Mutating a minibinder against a Nocardioides short-subunit dehydrogenase

Target, a short-subunit dehydrogenase from Nocardioides: MSSVSLLSPASTSLTPTHSVHFLDMVEDQLGPLDVLVNNAGIIPTGHAHEEDDAVTRRQVEINVLGVIFGTKLALQRMLPRRAGHIINTASLAGELPVPGLATYCGTKFAVIGFTEAARQEYRNSGVQLSTVRPTFTNTELVAGTTGAKGLRNAEPEEIARATAELIERPRPFVRVTRLAGGMVAAMKFVPGRLASALGSTLGTDSVFLDDVDMGARQAYLDRIRNN

Starting binder: MDREERREYIELLAIFAIAVQQGEEELAEAVKRAIRKLLKEEEEDEEGDEYRRRYGRRQEELLEYVMEQSEEGDTFFVAVFKRRRR

Here is the predicted structure of the unmutated complex.
């Protein structure tokens, strides 16, 4: 029987001991680790100079270190068997920066860069590495935002479907949704002055700055700050 | 478990991971029930397979552990997928 397991390593204190114990438990109960998906991320919004230092630190700890540590532990188990697949949740914001999300974009660029470097390093090892690069989901992570003109947030099911496809047919990355992914790919070839003009016209410049319902957003930000 | 059932199982686990990460307890519980139903149907199709019954119980225990251990924004999920023999 094929088995698929969910791992949620505890907390902001991402010690190797806690993660090793969980992975040992999973392997004892369900068999050798075949696929690890590192699904982590928080999305604080606002002007970069006004971001709370604690929130800045949390983003790096969760979005970057959480992925790196999870990847290292998975590699330690997969490399001896010459088999496995590591999938890191990145974002389209890791390919095309978004105003109001400066630190977040930096963390997702880091995830993409880290995963690509590791993918090339281990290309002959039997272990595959990939990223899932979604647009934003319709969840609390984007609470208080209305989305950009002509773009919608992804549903959790769409991200899950893309992840399942990636598990079945490994590739370096997958973008979600197809529309948003195609637009990001195209925009990477656009000169910066034109990209800025398009961002203003489509409203993407202000989604996380001017168009935010701060009541809904503040609750999310308070949870990030107090954890 | 055939290819389509395996795909559904993987998708349900991924939705579960997202729901737990985001504090969506109702969705997480609903998805856990869907996973249980899918695993029970597989068990019934293979009469007398005690290994598959134990596997379903172990998977349910792991899902509950994840829900108990999850913190907002820290959710990872692990998919264990054995290759089909040829």
């Amino acid at each position: 029987m094929s088995s698929v397991s969910l791992l949620s390593p505890a907390s902001t204190s991402l010690t190797p001991t806690h993660s090793v114990h969980f992975l040992d438990m999973v392997e004892d109960q369900l068999g050798p680790l075949d696929v690890l998906v590192n699904n982590a991320g928080i999305i604080p919004t606002g002007h970069a100079h006004e971001e709370d230092d604690a929130v800045t630190r949390r983003q790096v700890e969760i979005n970057v270190l959480g992925v790196i540590f999870g990847t290292k532990l998975a590699l330690q188990r997969m490399l001896p068997r010459r088999a496995g697949h590591i999938i890191n949740t990145a974002s389209l914001a890791g390919e095309l920066p978004v105003p109001g999300l400066a630190t977040y974009c930096g963390t997702k660029f880091a995830v993409i860069g880290f995963t690509e470097a590791a993918r090339q390093e281990y290309r002959n090892s039997g272990v595959q590495l990939s990223t899932v690069r979604p647009t934003f989901t319709n969840t609390e992570l984007v609470a208080g935002t209305t989305g950009a003109k002509g773009l919608r947030n992804a549903e959790p099911e769409e991200i899950a479907r893309a992840t399942a496809e990636l598990i079945e047919r490994p590739r370096p990355f997958v973008r979600v949704t197809r529309l948003a992914g195609g637009m990001v790919a195209a925009m990477k070839f656009v000169p910066g002055r034109l990209a800025s003009a398009l961002g203003s016209t489509l409203g993407t410049d202000s989604v996380f700055l001017d168009d935010v319902d701060m009541g809904a957003r503040q609750a999310y930000l308070d949870r990030i700050r107090n954890n | 478990m055939d290819r389509e059932e395996r795909r559904e199982y993987i998708e349900l686990l991924a939705i579960f991971a997202i729901a737990v990460q985001q504090g969506e307890e109702e969705l997480a519980e609903a998805v856990k029930r869907a996973i249980r139903k899918l695993l029970k149907e597989e068990e019934e199709d293979e009469e007398g397979d005690e290994y598959r019954r134990r596997y379903g119980r172990r998977q349910e225990e792991l899902l509950e552990y994840v829900m108990e251990q999850s913190e907002e924004g820290d959710t990872f999920f692990v998919a264990v997928f054995k290759r089909r023999r040829r």

All structures and binding outcomes here are computer predictions, not measurements.

1. The mutations are E72→L and F77→L. Binder E72 forms a salt bridge with target R223, while F77 rests against target L6, V37 and N39. The prediction for this variant: it binds far worse. The model cannot place it reliably, so neither mutation can be singled out.

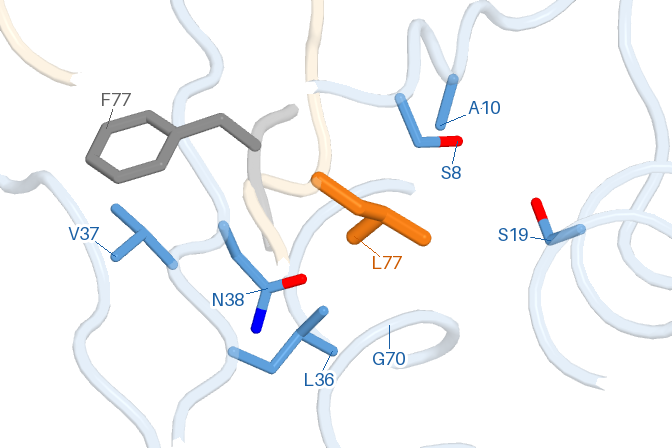
F77→L near target L36, V37 and N38, with the old side chain gray, the new one orange and target residues blue. The close-ups each come from a single predicted structure, whose polar contacts are dashed; the text follows the consensus of the predictions, so the two can differ.

2. F76→N and V80→I alter the binder's strand, which pairs with the target's backbone. F76 touches target P9 and N38, and V80 touches target V26 and L33. Built from the starting design, this variant is predicted to be much the weaker binder. No dependable complex emerges. Lost aromatic surface or added bulk could each disturb the pairing.

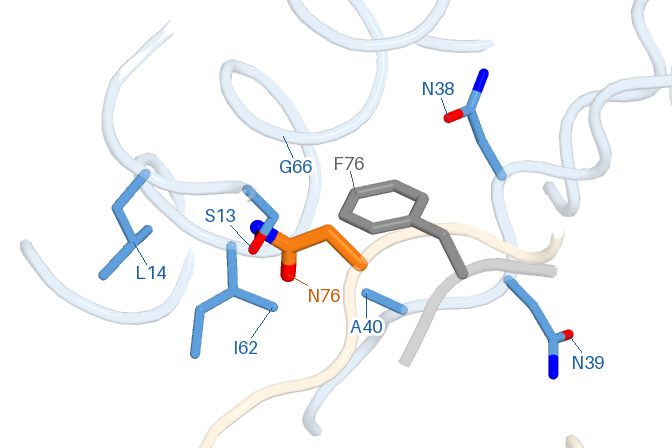
F76→N near target N38, N39 and A40.

3. L13→I and Q21→H sit in the binder's first helix, where L13 touches target V4 and Q21 hydrogen-bonds to target N39 and the G41 backbone. Under these mutations, predicted affinity drops sharply. The placement is uncertain, though isoleucine generally suits helices less than leucine, and histidine may not reproduce glutamine's reach.

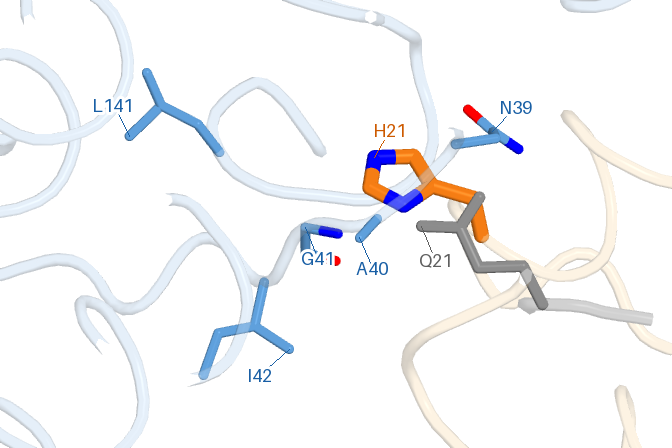
Q21→H near target N39, A40 and G41.

4. L62→I changes a third-helix residue touching target L30, and K82→Y a strand residue whose backbone bonds to target D34. Should the binder carry both, its affinity is expected to rise. I62 meets target F22, M25, V26 and L30, while Y82 makes no lasting contact. A better fit against this hydrophobic helix face is plausible, but neither mutation is tested alone. Both are carried forward.

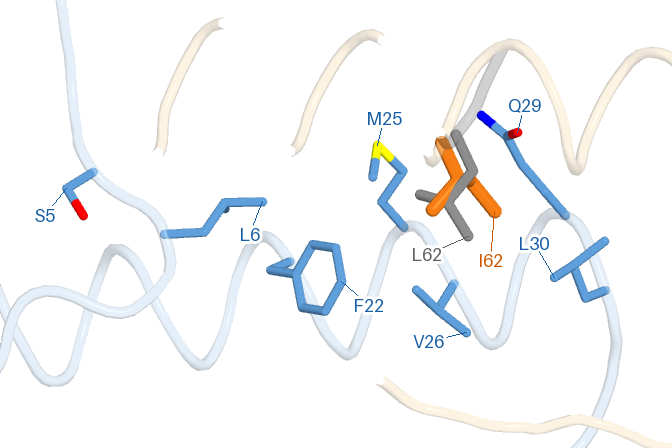
L62→I near target F22, M25, V26 and L30.

5. Y65→F and V66→M lie further along the third helix. Both original residues touch target F22, and Y65 also touches target M25. The computed verdict on the pair: probably a worse binder than the best design so far. F65 keeps the same partners, but M66 only grazes F22 and the binder moves. Flexible methionine may fit less snugly than compact valine.

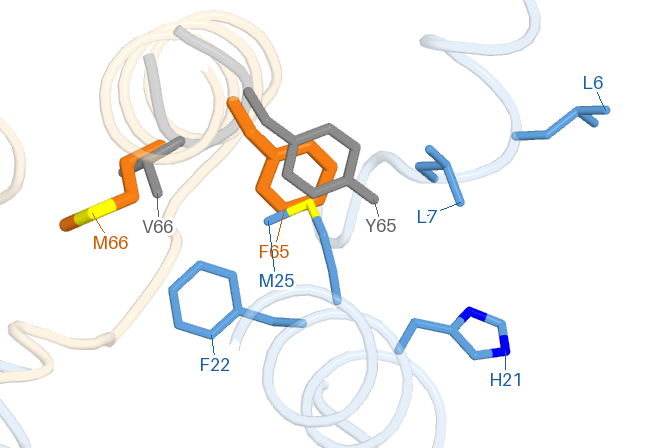
Y65→F and V66→M near target F22 and M25.

6. R58→K replaces a third-helix arginine that lies against target Q29 and hydrogen-bonds to its backbone. If the binder is mutated this way, it is predicted to bind less strongly. K58 bonds to the Q29 side chain instead, and the binder repositions. Charge is conserved, so arginine's reach and hydrogen-bonding geometry probably matter.

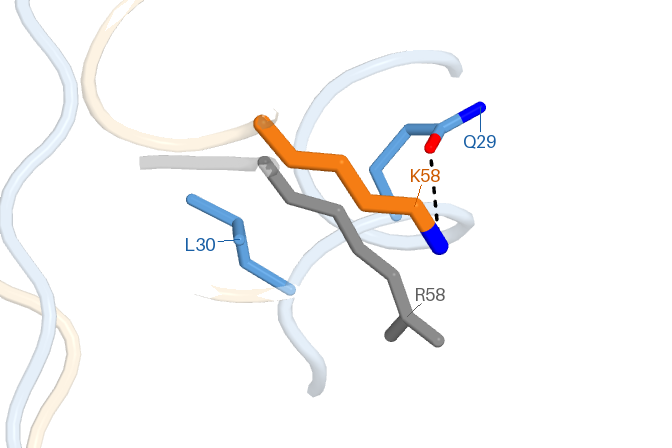
R58→K near target Q29 and L30.

7. E11→N changes a first-helix residue touching target R161 and A164. V78→Q changes a strand residue nestled among target F22, V26, L33 and L36. The prediction for this variant: it binds far worse. No reliable arrangement is found. A polar amide among these hydrophobic residues is a likely cost, although N11 may contribute.

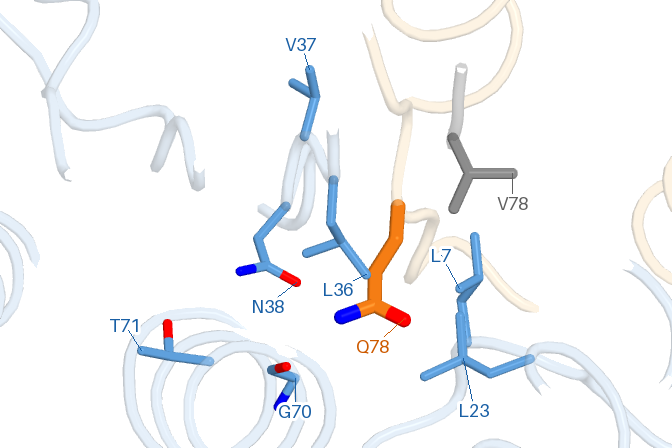
V78→Q near target L23, L36 and V37, with the variant overlaid on the earlier design's pose.

8. T75→L alters the loop just before the binder's strand, where T75 pairs its backbone with target N39. Compared with the best design so far, this variant is modelled as the weaker binder. L75 only brushes target S8, P9 and N39. The binder shifts, losing that pairing and the bridge from its E72 to target R223, although its R84 gains one to target D34. Threonine may better support the extended backbone here.

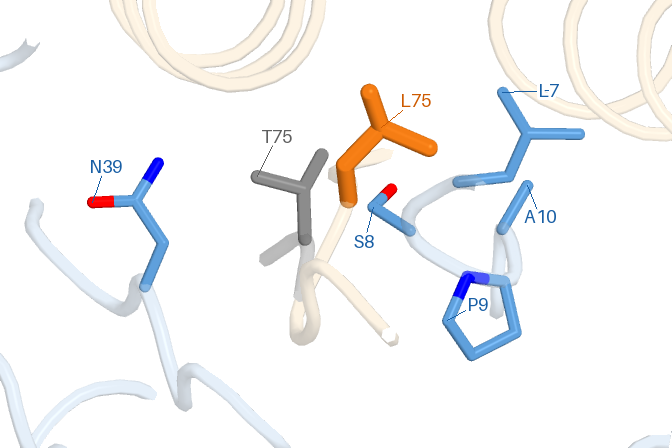
T75→L near target S8, P9 and N39.

9. A14→L enlarges a first-helix residue that touches only target A160. Under this mutation, predicted affinity goes up. L14 reaches target V37 and T163 as well, and the binder resettles with its I15 against target P156. Leucine probably fills a hydrophobic hollow that alanine leaves open. The mutation is carried forward.

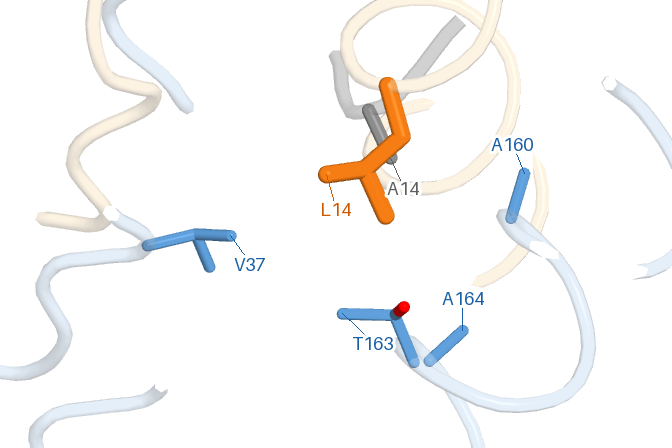
A14→L near target V37, A160 and T163.

10. Q59→N and E72→D each shorten a side chain. Third-helix Q59 grazes target L30, and loop residue E72 rests against target R223. Should the binder carry both, its affinity is expected to fall steeply. N59 loses contact, while D72 bonds to target R223 and N227. The binder moves, parting its L14 from target V37 and its I15 from target P156, which may outweigh the new bonds.

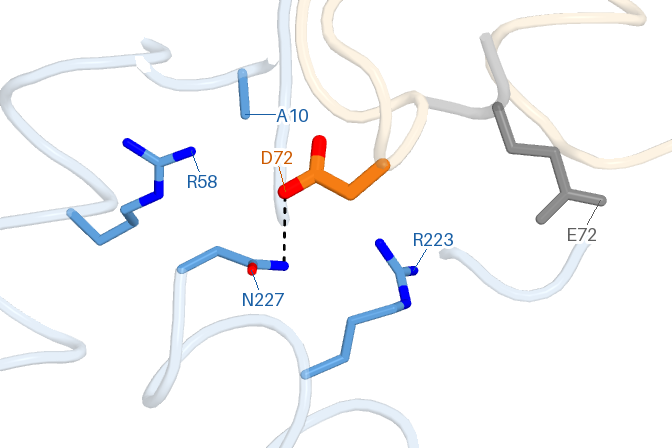
E72→D near target R223 and N227, with the old binder overlaid on the new pose.

11. I15→L changes a first-helix residue touching target P156, E157 and A160. Y55→W changes a third-helix residue that touches target L30 and bonds to its backbone. The computed verdict on the pair: probably a better binder. L15 retains P156 and E157, while W55 keeps the L30 contacts and adds target S3. Binder L14 also gains target A164. The broader ring or leucine's helix preference could be responsible, and both mutations are carried forward.

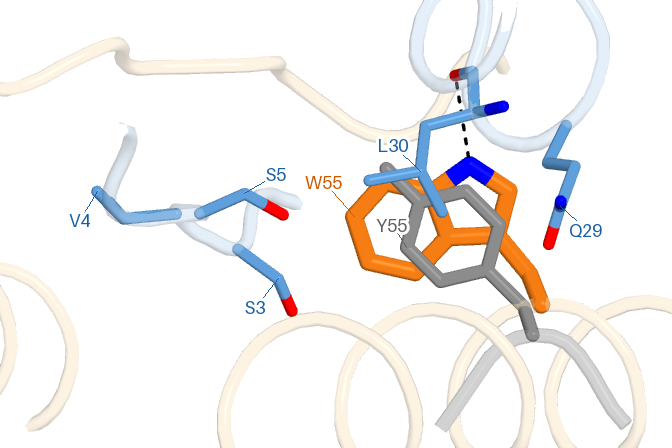
Y55→W near target S3 and L30.

12. L14→M and Q21→L both sit in the first helix. L14 contacts target V37, A160, T163 and A164, and Q21 hydrogen-bonds to target N39 and G41. If the binder takes these mutations, it is predicted to bind less strongly. M14 loses A164, and L21 touches N39 without either hydrogen bond. A looser fit and unsatisfied polar groups are both plausible costs.

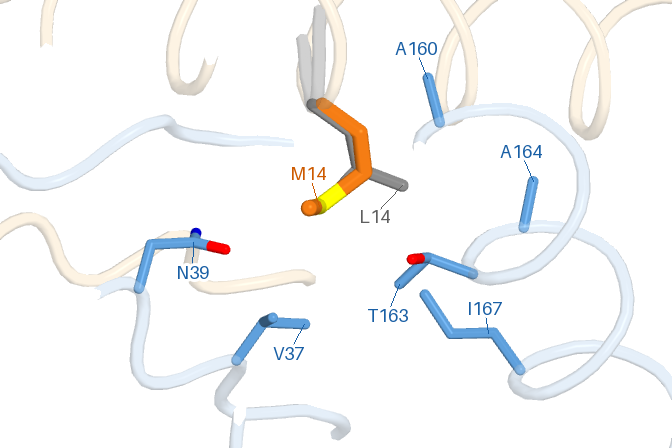
L14→M near target V37, A160, T163 and A164.

13. L15→A and F16→L shrink neighbors in the first helix. L15 covers target P156 and E157, and F16 touches target L6. The prediction for this variant: it binds far worse. A15 only skims target A160, and L16 has no stable partner. The smaller side chains probably leave too little surface buried.

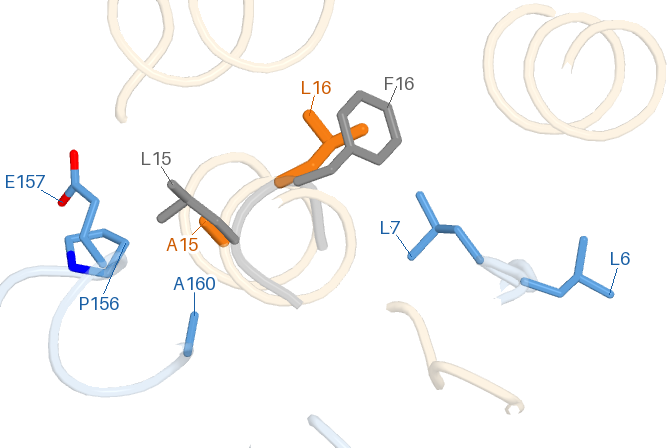
L15→A and F16→L near target L6, P156, E157 and A160.

14. The mutations are Q59→R and F76→N. Binder Q59 now touches target S3 and bonds to the V4 backbone. With the strand in a different register from the start, F76 touches target L6 and S8 and pairs with N39. Beside the best design so far, this variant is predicted to be neither stronger nor weaker, and it is set aside. R59 bonds to the target S3 backbone and touches V4 and L30, while N76 makes only glancing contacts. Arginine may compensate, or the failure in variant 2 may reflect V80→I or the earlier background.

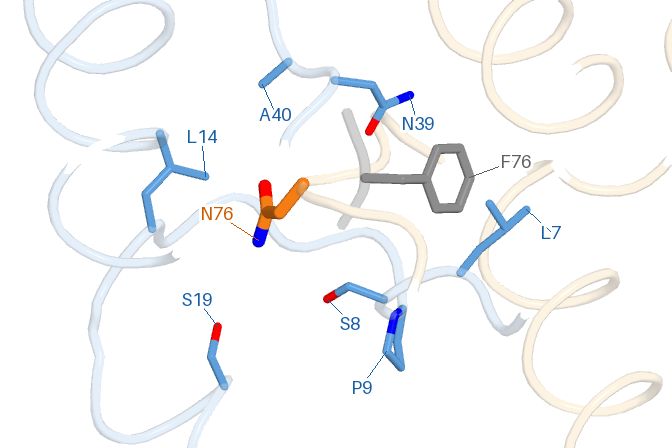
F76→N near target S8, S19, N39 and A40.

15. Q21→E and E72→K both change charge. Binder Q21 bonds to target N39 and G41, while E72 bridges to target R223 but lies near the like-charged target E140. Under these mutations, predicted affinity holds about steady, and neither is kept. E21 retains the G41 bond and touches target A40, while K72 makes no lasting contact. The salt bridge seems dispensable, perhaps because repulsion from E140 offsets it.

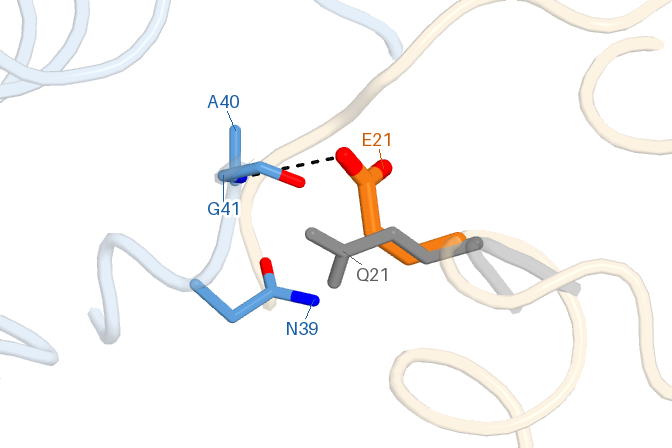
Q21→E near target N39, A40 and G41.

16. L13→N changes a first-helix residue touching target V4. F81→L changes a strand residue lying against target V26, E27, L30, P32 and L33. Should the binder carry both, its affinity is expected to fall. N13 touches target S5 instead, and L81 keeps most partners but loses E27. Binder W55 also loses its bond to target L30. Reduced hydrophobic coverage at either site may explain the result.

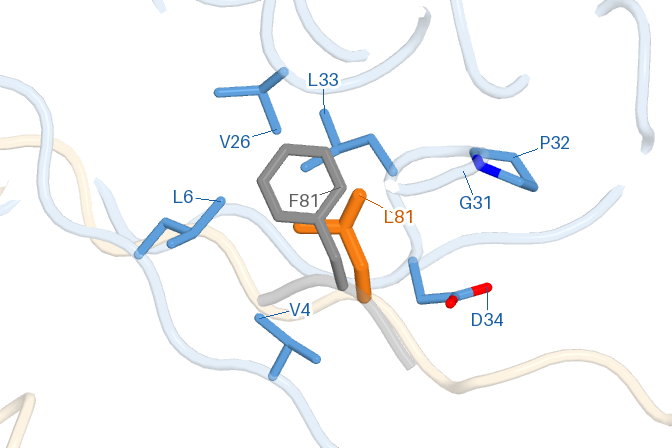
F81→L near target V26, P32 and L33.

17. L15→D and Y65→A affect separate binder helices, where L15 covers target P156 and E157 and Y65 touches target F22. The computed verdict on the pair: probably a far worse binder. D15 only brushes target E157 and A160, and A65 loses contact. Besides the lost packing, aspartate probably suffers from sitting near the negatively charged E157.

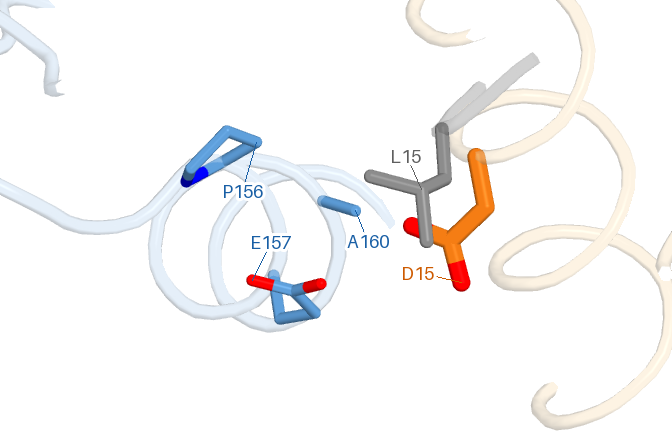
L15→D near target P156, E157 and A160.

18. Q22→Y replaces a first-helix residue that hydrogen-bonds to target T137 and T139. V80→A trims a strand residue touching target V4 and V35. If the binder takes these mutations, it is predicted to bind far less strongly. Y22 touches T137 but makes neither bond, while A80 keeps its backbone pairing but loses V4. Either loss could account for the drop.

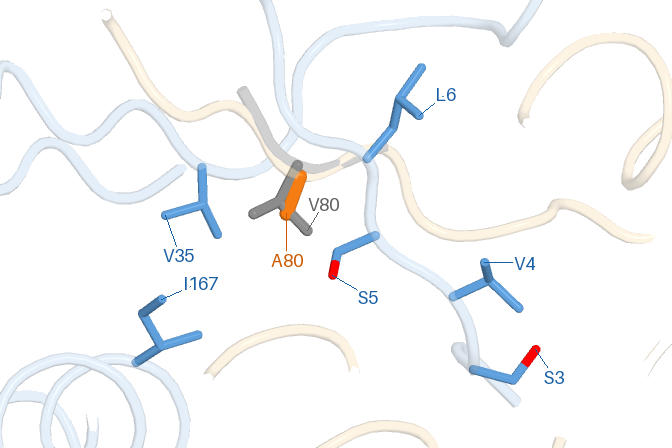
V80→A near target V4, V35 and I167.

The best design overall is variant 11, carrying A14→L, I15→L, Y55→W, L62→I and K82→Y. It is predicted to bind far better than the start, with a confidently modelled interface.

Final binder: MDREERREYIELLLLFAIAVQQGEEELAEAVKRAIRKLLKEEEEDEEGDEYRRRWGRRQEEILEYVMEQSEEGDTFFVAVFYRRRR

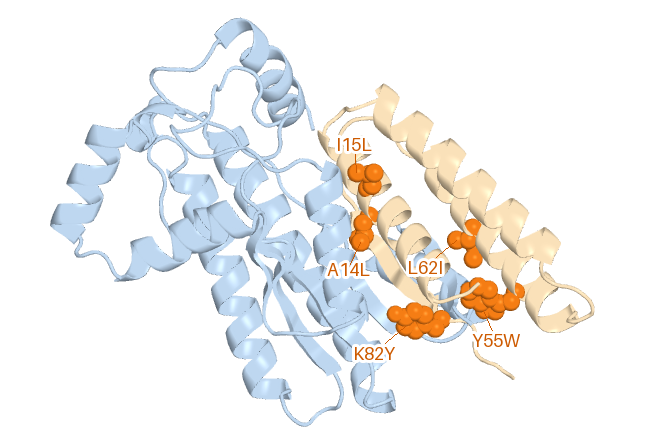
The final complex, with the target pale blue, the binder pale orange and side chains that differ from the start as orange spheres.

The predictions favor a binder strand paired with target D34 through N39, with valines at binder 78 and 80 and phenylalanine at 81. In the first helix, they favor leucine at 14 between target V37 and the A160–A164 stretch, and leucine at 15 over target P156. At that helix's end, glutamine-like polar groups at 21 and 22 suit the target's loops around G41 and T139.

The third helix is favored with W55, I62, Y65 and V66 covering the target's F22–L30 helix, and arginine at 58 reaching the target Q29 backbone. Only the preferences at 14, 58 and 75 rest on single mutations; the others are inferred from pairs.

The predictions disfavor leucine at binder 75 and lysine at 58. They also argue against small or acidic residues at 15, polar ones at 13 or 78, resizing 80, and nonpolar or bulky replacements at 21 and 22. Positions 59, 72 and 76 tolerate change in some combinations but not in others.